Client: How does a small helical binder grip a site where exposed aromatic rings sit among charged side chains and bare backbone?

Consultant: It has to cover the greasy surfaces without stranding polar groups away from water. Our target is a thioredoxin H1-like protein from Proteaceae. Every structure here is modeled, and every verdict on binding is a prediction, not a measurement.

Client: The target sequence is MAGQVIICSNQSHWENNKNSGKVMAFFTAPWSGQAHKLSPTVRDLAMEYPSIKVLQLDMRHFESLANTMKVEAAPAFLFLKDGKQITKLDYAKPEQLYDTMEQLQGYINLIISSIWGGGFVLVSY

The starting binder is DEKSIIKEVKELGKEFLKKLKEKIETADEEDKEKLMDLFENMKDDFKYALKQFDDGKLDVEDLKEFAKFLEKMIEKL

Modelled complex:
């Protein structure tokens, strides 16, 4: 649902949401005070960037995925476009999250940008 | 039991922070900043987890999972 944090309950839910469009995946754990402190910011990001799906994953239920993605501690944030990881942040400050969401919102395919050496200015609202 | 898992979590947390401090001392400047941030964040998270358990917001199974997580983190250091 656009504008809300989507809680992923299992691997199928993750797979169904990660493969199309722009995604921010928020890894949490119930013992993580840093993840708890960032939860309001993540909710605000979901509302402010409705074109980006915001997913929440509890590391206890996604151990295999976390290992594959080198997510070693909560909080961690994966940023994806069409199922491909663009960047990862660990223990991010709110400012870093906003900066990265702005870049993802305006992101165009790197292949097109690389071929033309700077063709478009990314501006998105 | 409850007393046993609390002791285990505290011992694992202490071991993790000790090993992390040692890694910080030998890290280059770029890695050192990241490791120091991890050190402070993990220190805060230990306090948070124990407080959440004391407040009844975490149960014994949650602390067991936290202990498993700490064991994995120690192994990767």
């Amino acid at each position: 649902m656009a504008g809300q944090v989507i809680i992923c309950s299992n691997q199928s839910h993750w797979e169904n949401n990660k493969n199309s469009g722009k995604v921010m995946a928020f890894f949490t754990a119930p013992w993580s005070g840093q993840a708890h402190k960032l939860s309001p910011t993540v909710r605000d990001l979901a509302m402010e960037y409705p074109s980006i799906k915001v997913l929440q994953l509890d590391m206890r239920h996604f151990e295999s995925l976390a290992n594959t993605m080198k997510v070693e501690a909560a909080p961690a944030f994966l940023f994806l476009k069409d199922g491909k990881q663009i960047t990862k942040l660990d223990y991010a400050k709110p400012e870093q999250l906003y900066d990265t969401m702005e870049q993802l919102q305006g992101y165009i395919n790197l292949i097109i940008s690389s071929i033309w050496g700077g063709g478009f200015v990314l501006v998105s609202y | 039991d409850e007393k046993s898992i609390i002791k285990e979590v505290k011992e694992l947390g202490k071991e993790f922070l000790k090993k992390l401090k040692e890694k910080i001392e030998t890290a280059d400047e770029e890695d050192k900043e990241k490791l120091m941030d991890l050190f402070e964040n993990m220190k805060d998270d230990f306090k948070y987890a124990l407080k959440q358990f004391d407040d009844g917001k975490l149960d014994v199974e949650d602390l067991k999972e936290f202990a498993k997580f700490l064991e994995k983190m120690i192994e990767k250091l």

The first design combines p.Asp45Gly and p.Phe69Ser. What do the original residues touch?

Consultant: Asp45, in binder helix 2, lies against target Ser32 and Gln34 and hydrogen-bonds to the backbone of Gly33 and Gln34. Phe69, in helix 3, covers target Trp31 and Ala73. The pair is disfavored by the calculation, and no reliable binding arrangement emerges. Both swaps remove contact surface, and glycine may also loosen the helix.

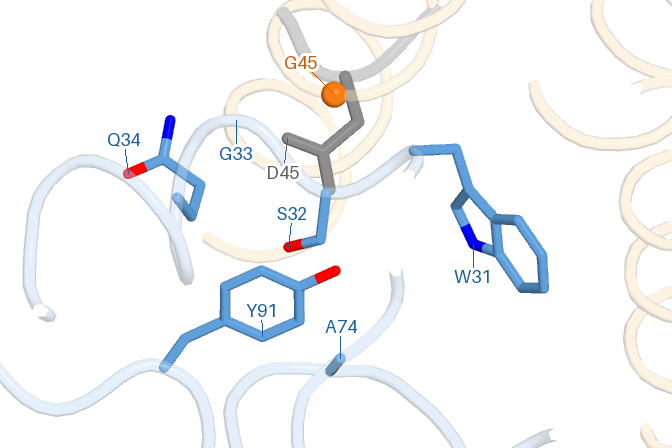
The p.Asp45Gly swap overlaid on the starting pose near target Ser32, Gly33 and Gln34, with the old side chain gray, the new orange and target residues blue. Here and below, any dashes link polar atoms that lie close in one sampled model; some don't hold up in repeat predictions, and the text doesn't count them.

Client: What about p.Asp62Met with p.Phe66Leu?

Consultant: Both are in helix 3, where Asp62 forms a salt bridge with target Arg60 and Phe66 rests on target Trp31. The predicted effect is negative, again without a trustworthy pose. Losing the charge pair, the ring or both could be responsible.

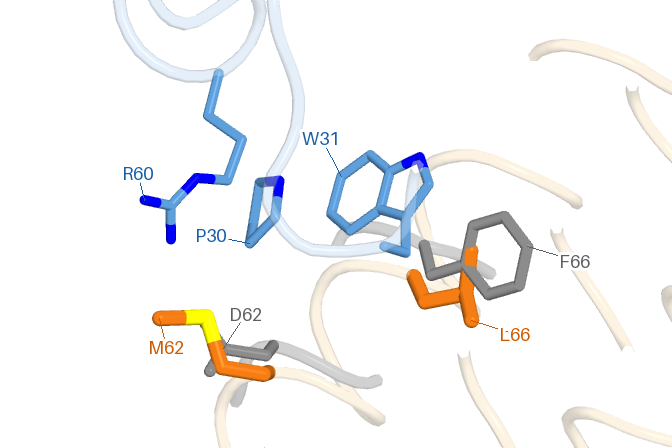
The p.Asp62Met and p.Phe66Leu swaps near target Pro30, Trp31 and Arg60.

Client: And p.Leu58Met with p.Glu65Asp?

Consultant: Leu58, in a binder loop, meets target Pro30, while Glu65 in helix 3 leans on target Trp31. This design outperforms the start in silico by a wide margin and becomes the current lead. Met58 reaches both Pro30 and Trp31. Asp65 keeps its Trp31 contact and adds a salt bridge to target Arg60. The shorter acid may place its charge better, though either swap could contribute.

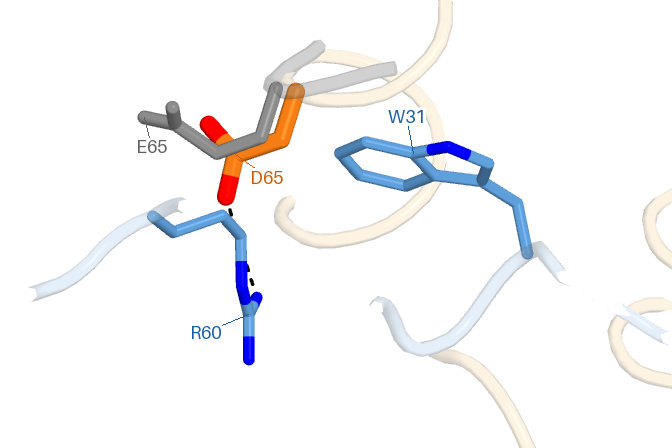
The p.Glu65Asp swap beside target Trp31 and Arg60.

Client: From there, how do p.Tyr48Phe and p.Phe69Leu fare?

Consultant: Tyr48, in helix 2, spans target Trp31, Ser32, Gly33 and His36, hydrogen-bonding to the histidine. Phe69 still covers Trp31 and Ala73. The design is predicted to bind more weakly. Phe48 keeps the packing but has no hydroxyl for that bond, Leu69 misses Ala73, and binder Asp65 loses its salt bridge. Any of these losses might matter.

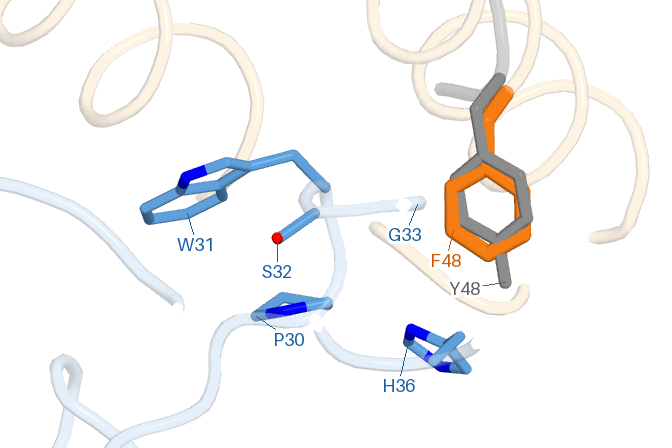
The p.Tyr48Phe swap near target Trp31, Ser32, Gly33 and His36.

Client: What does p.Asp45Asn do alone?

Consultant: In the current lead, Asp45 touches target Ser32 and bonds to the Gly33 and Gln34 backbone. The swap is strongly favored by the calculation and is carried forward. Asn45 gives up those contacts and settles against target Trp31. Binder Asn41 gains a hydrogen bond to the target's Ala74 backbone, binder Asp37 meets target Tyr91, and binder Lys72 presses against target Glu63, although Asp65 leaves Trp31. A neutral amide is probably easier to bury than a carboxylate, letting the helix reseat.

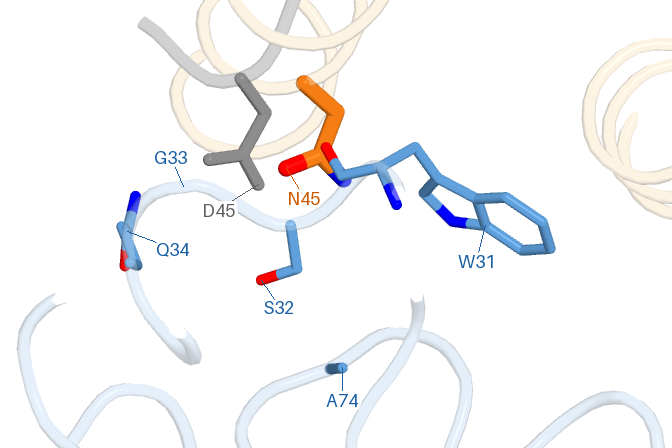
The p.Asp45Asn swap among target Trp31, Ser32, Gly33 and Gln34.

Client: Next come p.Leu38Ala and p.Phe39Tyr.

Consultant: Both sit in helix 2. Leu38 only grazes target Glu72, Ala73 and Tyr91, and Phe39 has no consistent contact with the target. The predicted effect is sharply negative. Ala38 just brushes Tyr91 and Tyr39 stays off the target. Binder Asp37 and Lys72 lose their new packing, while Asp65 returns to Trp31. The added hydroxyl might disturb the binder's own fold, but that is conjecture.

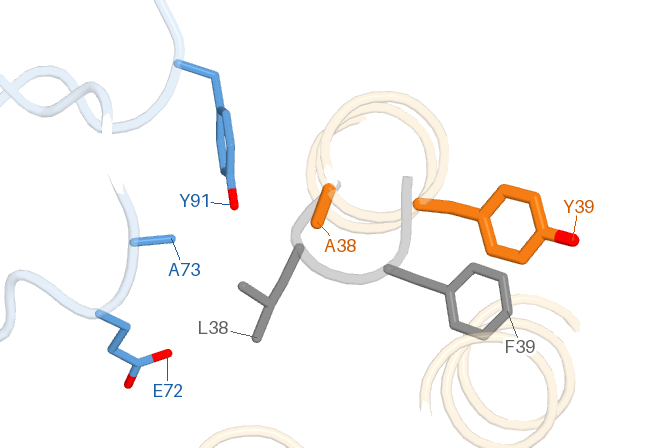
The p.Leu38Ala and p.Phe39Tyr swaps, with target Glu72, Ala73 and Tyr91.

Client: How about p.Met58Leu with p.Asp62Thr?

Consultant: Met58 now makes only glancing contact with target Pro30, and Asp62 pairs with target Arg60. This design is predicted to bind more tightly and takes over as the current lead. The restored Leu58 is just as peripheral, while Thr62 trades the salt bridge for contact with Pro30. With binder Asp65 already serving Arg60, a small neutral residue against the proline may be more useful than another acid.

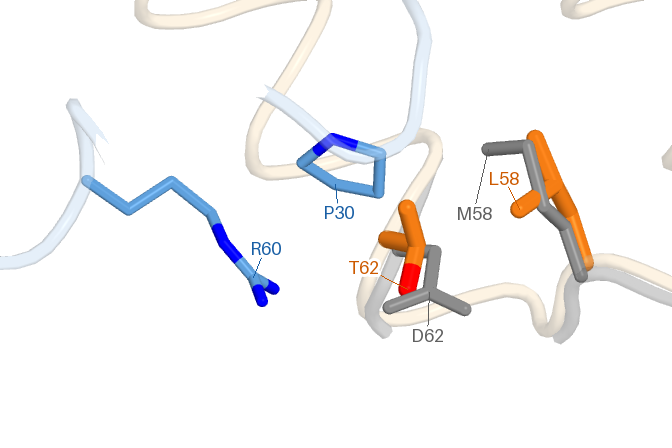
The p.Asp62Thr and p.Met58Leu swaps near target Pro30 and Arg60.

Client: What happens with p.Phe69His and p.Glu71Gln?

Consultant: Phe69 bridges target Trp31 and Ala73, whereas Glu71, also in helix 3, has no lasting target partner. The design underperforms in silico. His69 holds Trp31 but loses Ala73, and Gln71 remains uninvolved. That makes the smaller, more polar ring the likelier cause.

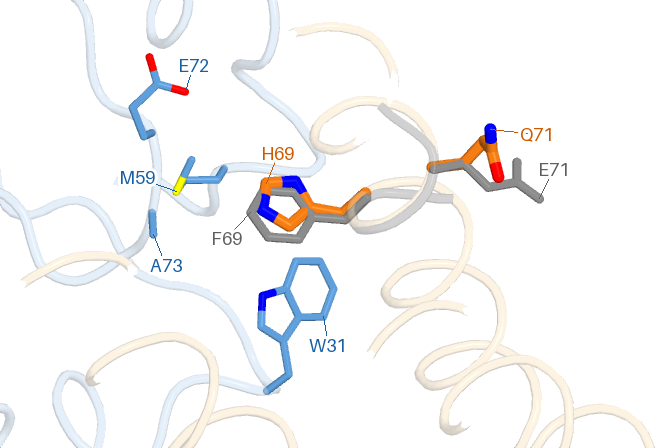
The p.Phe69His and p.Glu71Gln swaps, with target Trp31, Met59, Glu72 and Ala73.

Client: Suppose p.Leu38Ala is paired with p.Tyr48Phe.

Consultant: Leu38 skims target Glu72, Ala73 and Tyr91, and Tyr48 now lies along target Trp31, Ser32 and Gly33. The predicted effect is neutral, so the current lead stays. Ala38 scarcely reaches Tyr91, while Phe48 adds target His36. Binder Asp44 gains bonds to the target's Gly33 and Gln34 backbone, and binder Lys76 loses its bond to target Asn67. Since alanine is tolerated here, p.Phe39Tyr looks more suspect for the earlier drop.

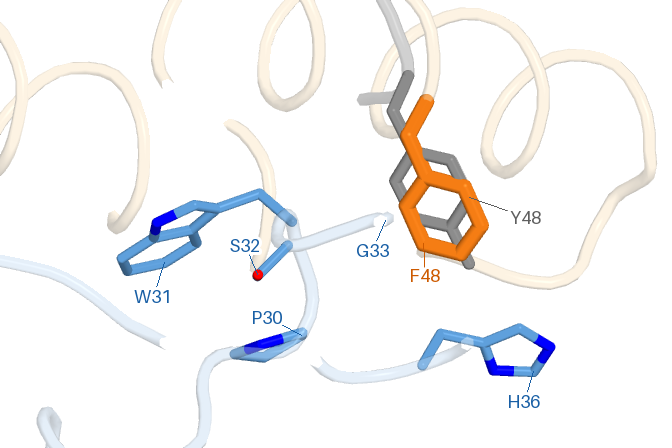
The p.Tyr48Phe swap alongside target Trp31, Ser32, Gly33 and His36.

Client: And p.Tyr48Phe with p.Phe69His?

Consultant: The original rings both contact target Trp31, with Tyr48 extending to Ser32 and Gly33, and Phe69 to Ala73. The calculation disfavors this combination. Phe48 again adds His36, and His69 again loses Ala73, which points toward position 69.

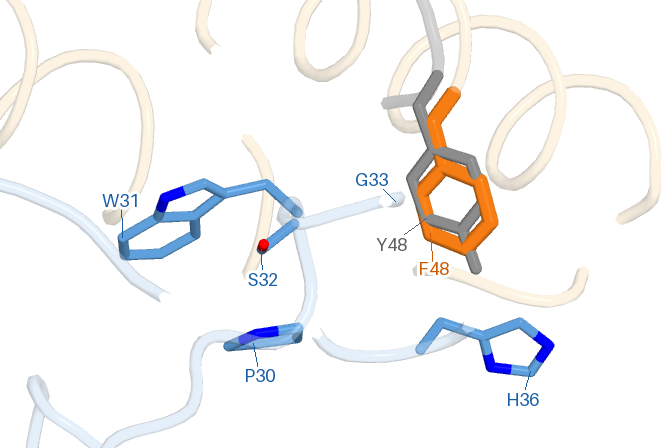
The p.Tyr48Phe swap with target Pro30, Trp31, Ser32, Gly33 and His36.

Client: What about p.Thr62Ala and p.Lys76Arg?

Consultant: Thr62 sits against target Pro30, and Lys76, near the end of helix 3, hydrogen-bonds to target Asn67. The design performs about equally in silico and is not adopted. Ala62 and Arg76 preserve those contacts, suggesting that threonine's hydroxyl is dispensable and that either basic side chain can reach Asn67.

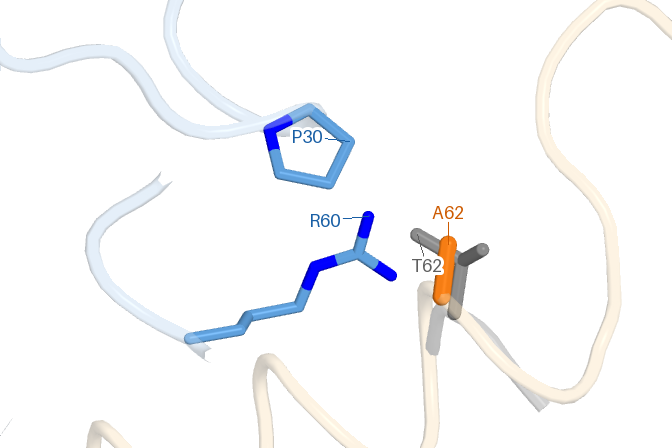
The p.Thr62Ala swap near target Pro30 and Arg60.

Client: What does p.Phe69His do by itself?

Consultant: It replaces the ring spanning target Trp31 and Ala73, and the binder is predicted to bind more weakly. His69 retains only Trp31, so this swap suffices for a decline. Leucine also missed Ala73, which suggests that phenylalanine's reach matters along with its hydrophobicity.

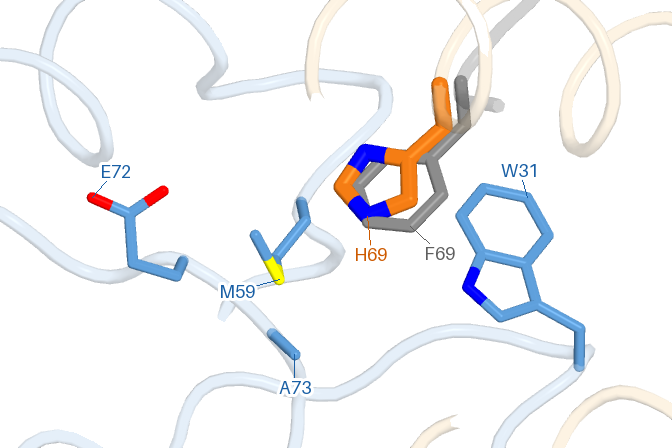
The p.Phe69His swap near target Trp31 and Ala73.

Client: Then p.Asn41Ser with p.Tyr48Asn?

Consultant: Asn41, in helix 2, bonds to the target's Ala74 backbone and touches Tyr91. Tyr48 covers target Trp31, Ser32 and Gly33. The design underperforms markedly in silico. Ser41 keeps asparagine's contacts. Asn48 still touches Trp31 and Gly33 and bonds to the Trp31 backbone, but it loses Ser32, and binder Phe69 slips off Ala73. New backbone bonds from binder Asp44 do not compensate. Losing the ring is the likelier cause, though it is not isolated.

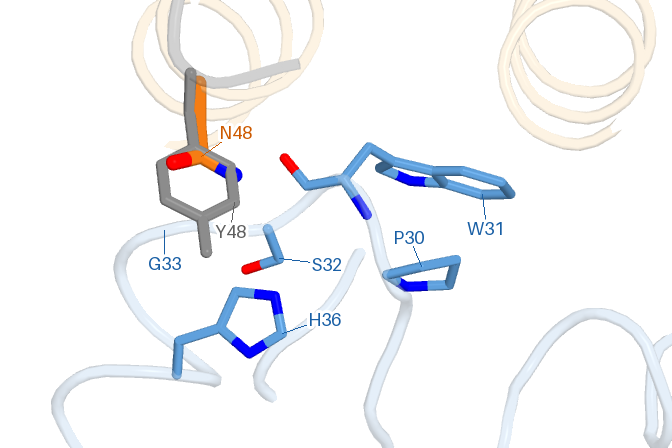
The p.Tyr48Asn swap near target Trp31, Ser32 and Gly33.

Client: How does p.Phe66Val fare?

Consultant: Phe66 lies against target Trp31. The swap is heavily disfavored by the calculation, leaving no dependable pose. Valine is hydrophobic but short, and less suited to a helix. Together with the earlier leucine design, this suggests that the tryptophan needs a broad aromatic partner here.

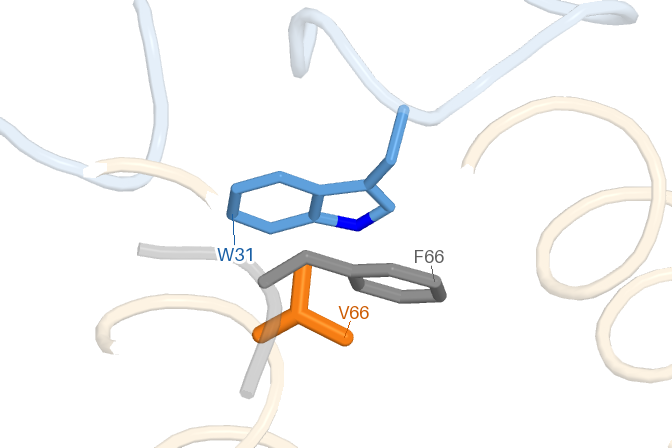
The p.Phe66Val swap beside target Trp31.

Client: And p.Glu33Gln with p.Tyr48His?

Consultant: Binder Glu33, in helix 2, makes no regular target contact, while Tyr48 lines target Trp31, Ser32 and Gly33. Predicted binding is essentially unchanged, and the current lead stands. Binder Gln33 stays out of the interface, His48 keeps tyrosine's contacts and adds target His36, and binder Asp44 again bonds to the target backbone. Position 48 seems to need a flat ring more than any particular one.

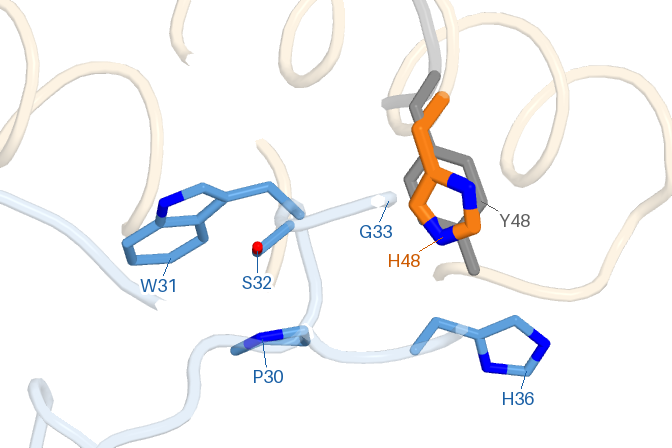
The p.Tyr48His swap near target Trp31, Ser32, Gly33 and His36.

Client: What about p.Phe16Tyr with p.Leu38Ala?

Consultant: Phe16, in helix 1, does not steadily engage the target, and Leu38 lightly touches target Glu72, Ala73 and Tyr91. The calculation shows no clear preference, so neither swap is kept. Tyr16 remains apart from the target and Ala38 rests on Tyr91. Binder Asn41 and Asp44 pick up target Gln34 and Gly33, respectively, without evident benefit. Leucine's bulk appears unnecessary.

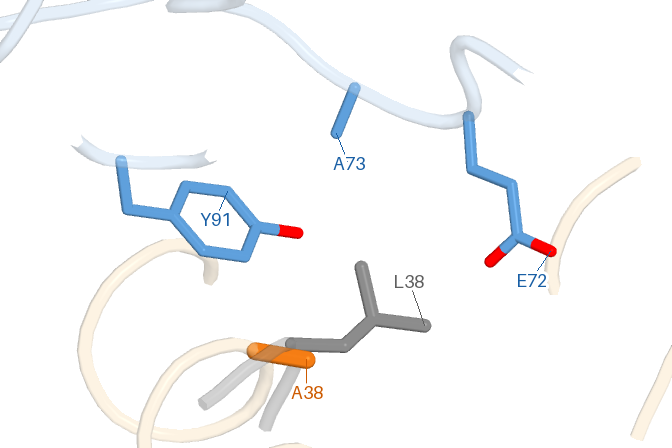
The p.Leu38Ala swap near target Glu72, Ala73 and Tyr91.

Client: Which design is best overall?

Consultant: The one carrying p.Asp45Asn, p.Asp62Thr and p.Glu65Asp, with position 58 back at leucine. It has a confidently modeled interface and is predicted to bind far more tightly than the start. Its sequence is DEKSIIKEVKELGKEFLKKLKEKIETADEEDKEKLMDLFENMKDNFKYALKQFDDGKLDVETLKDFAKFLEKMIEKL

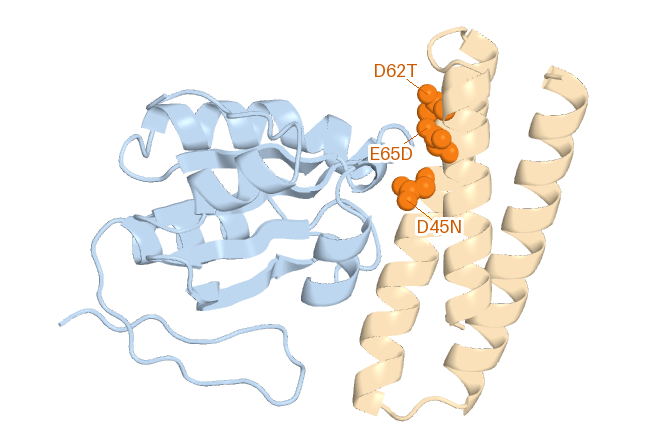
The final complex, with the target pale blue, the binder pale orange and side chains that differ from the start as orange spheres.

Client: So what does this target want?

Consultant: The predictions favor enclosing target Trp31 with binder Phe66, Phe69, Ala49, a ring at 48 and neutral asparagine at 45. Phe69 should also reach target Ala73. They favor a small uncharged residue at 62 against target Pro30, and aspartate at 65 paired with target Arg60.

Around that center, the best model places binder Asp37 and Asn41 on target Tyr91, with Asn41 also bonding to the Ala74 backbone and Asp44 to Gln34. Binder Lys72 pairs with target Glu63, and lysine or arginine at 76 reaches target Asn67. Position 38 appears forgiving.

The calculations argue against shrinking the rings at 66 and 69 or returning the charge to 45, and less directly against removing the ring at 48 or putting tyrosine at 39. Extra hydrogen bonds do not appear to make up for lost aromatic cover on the tryptophan.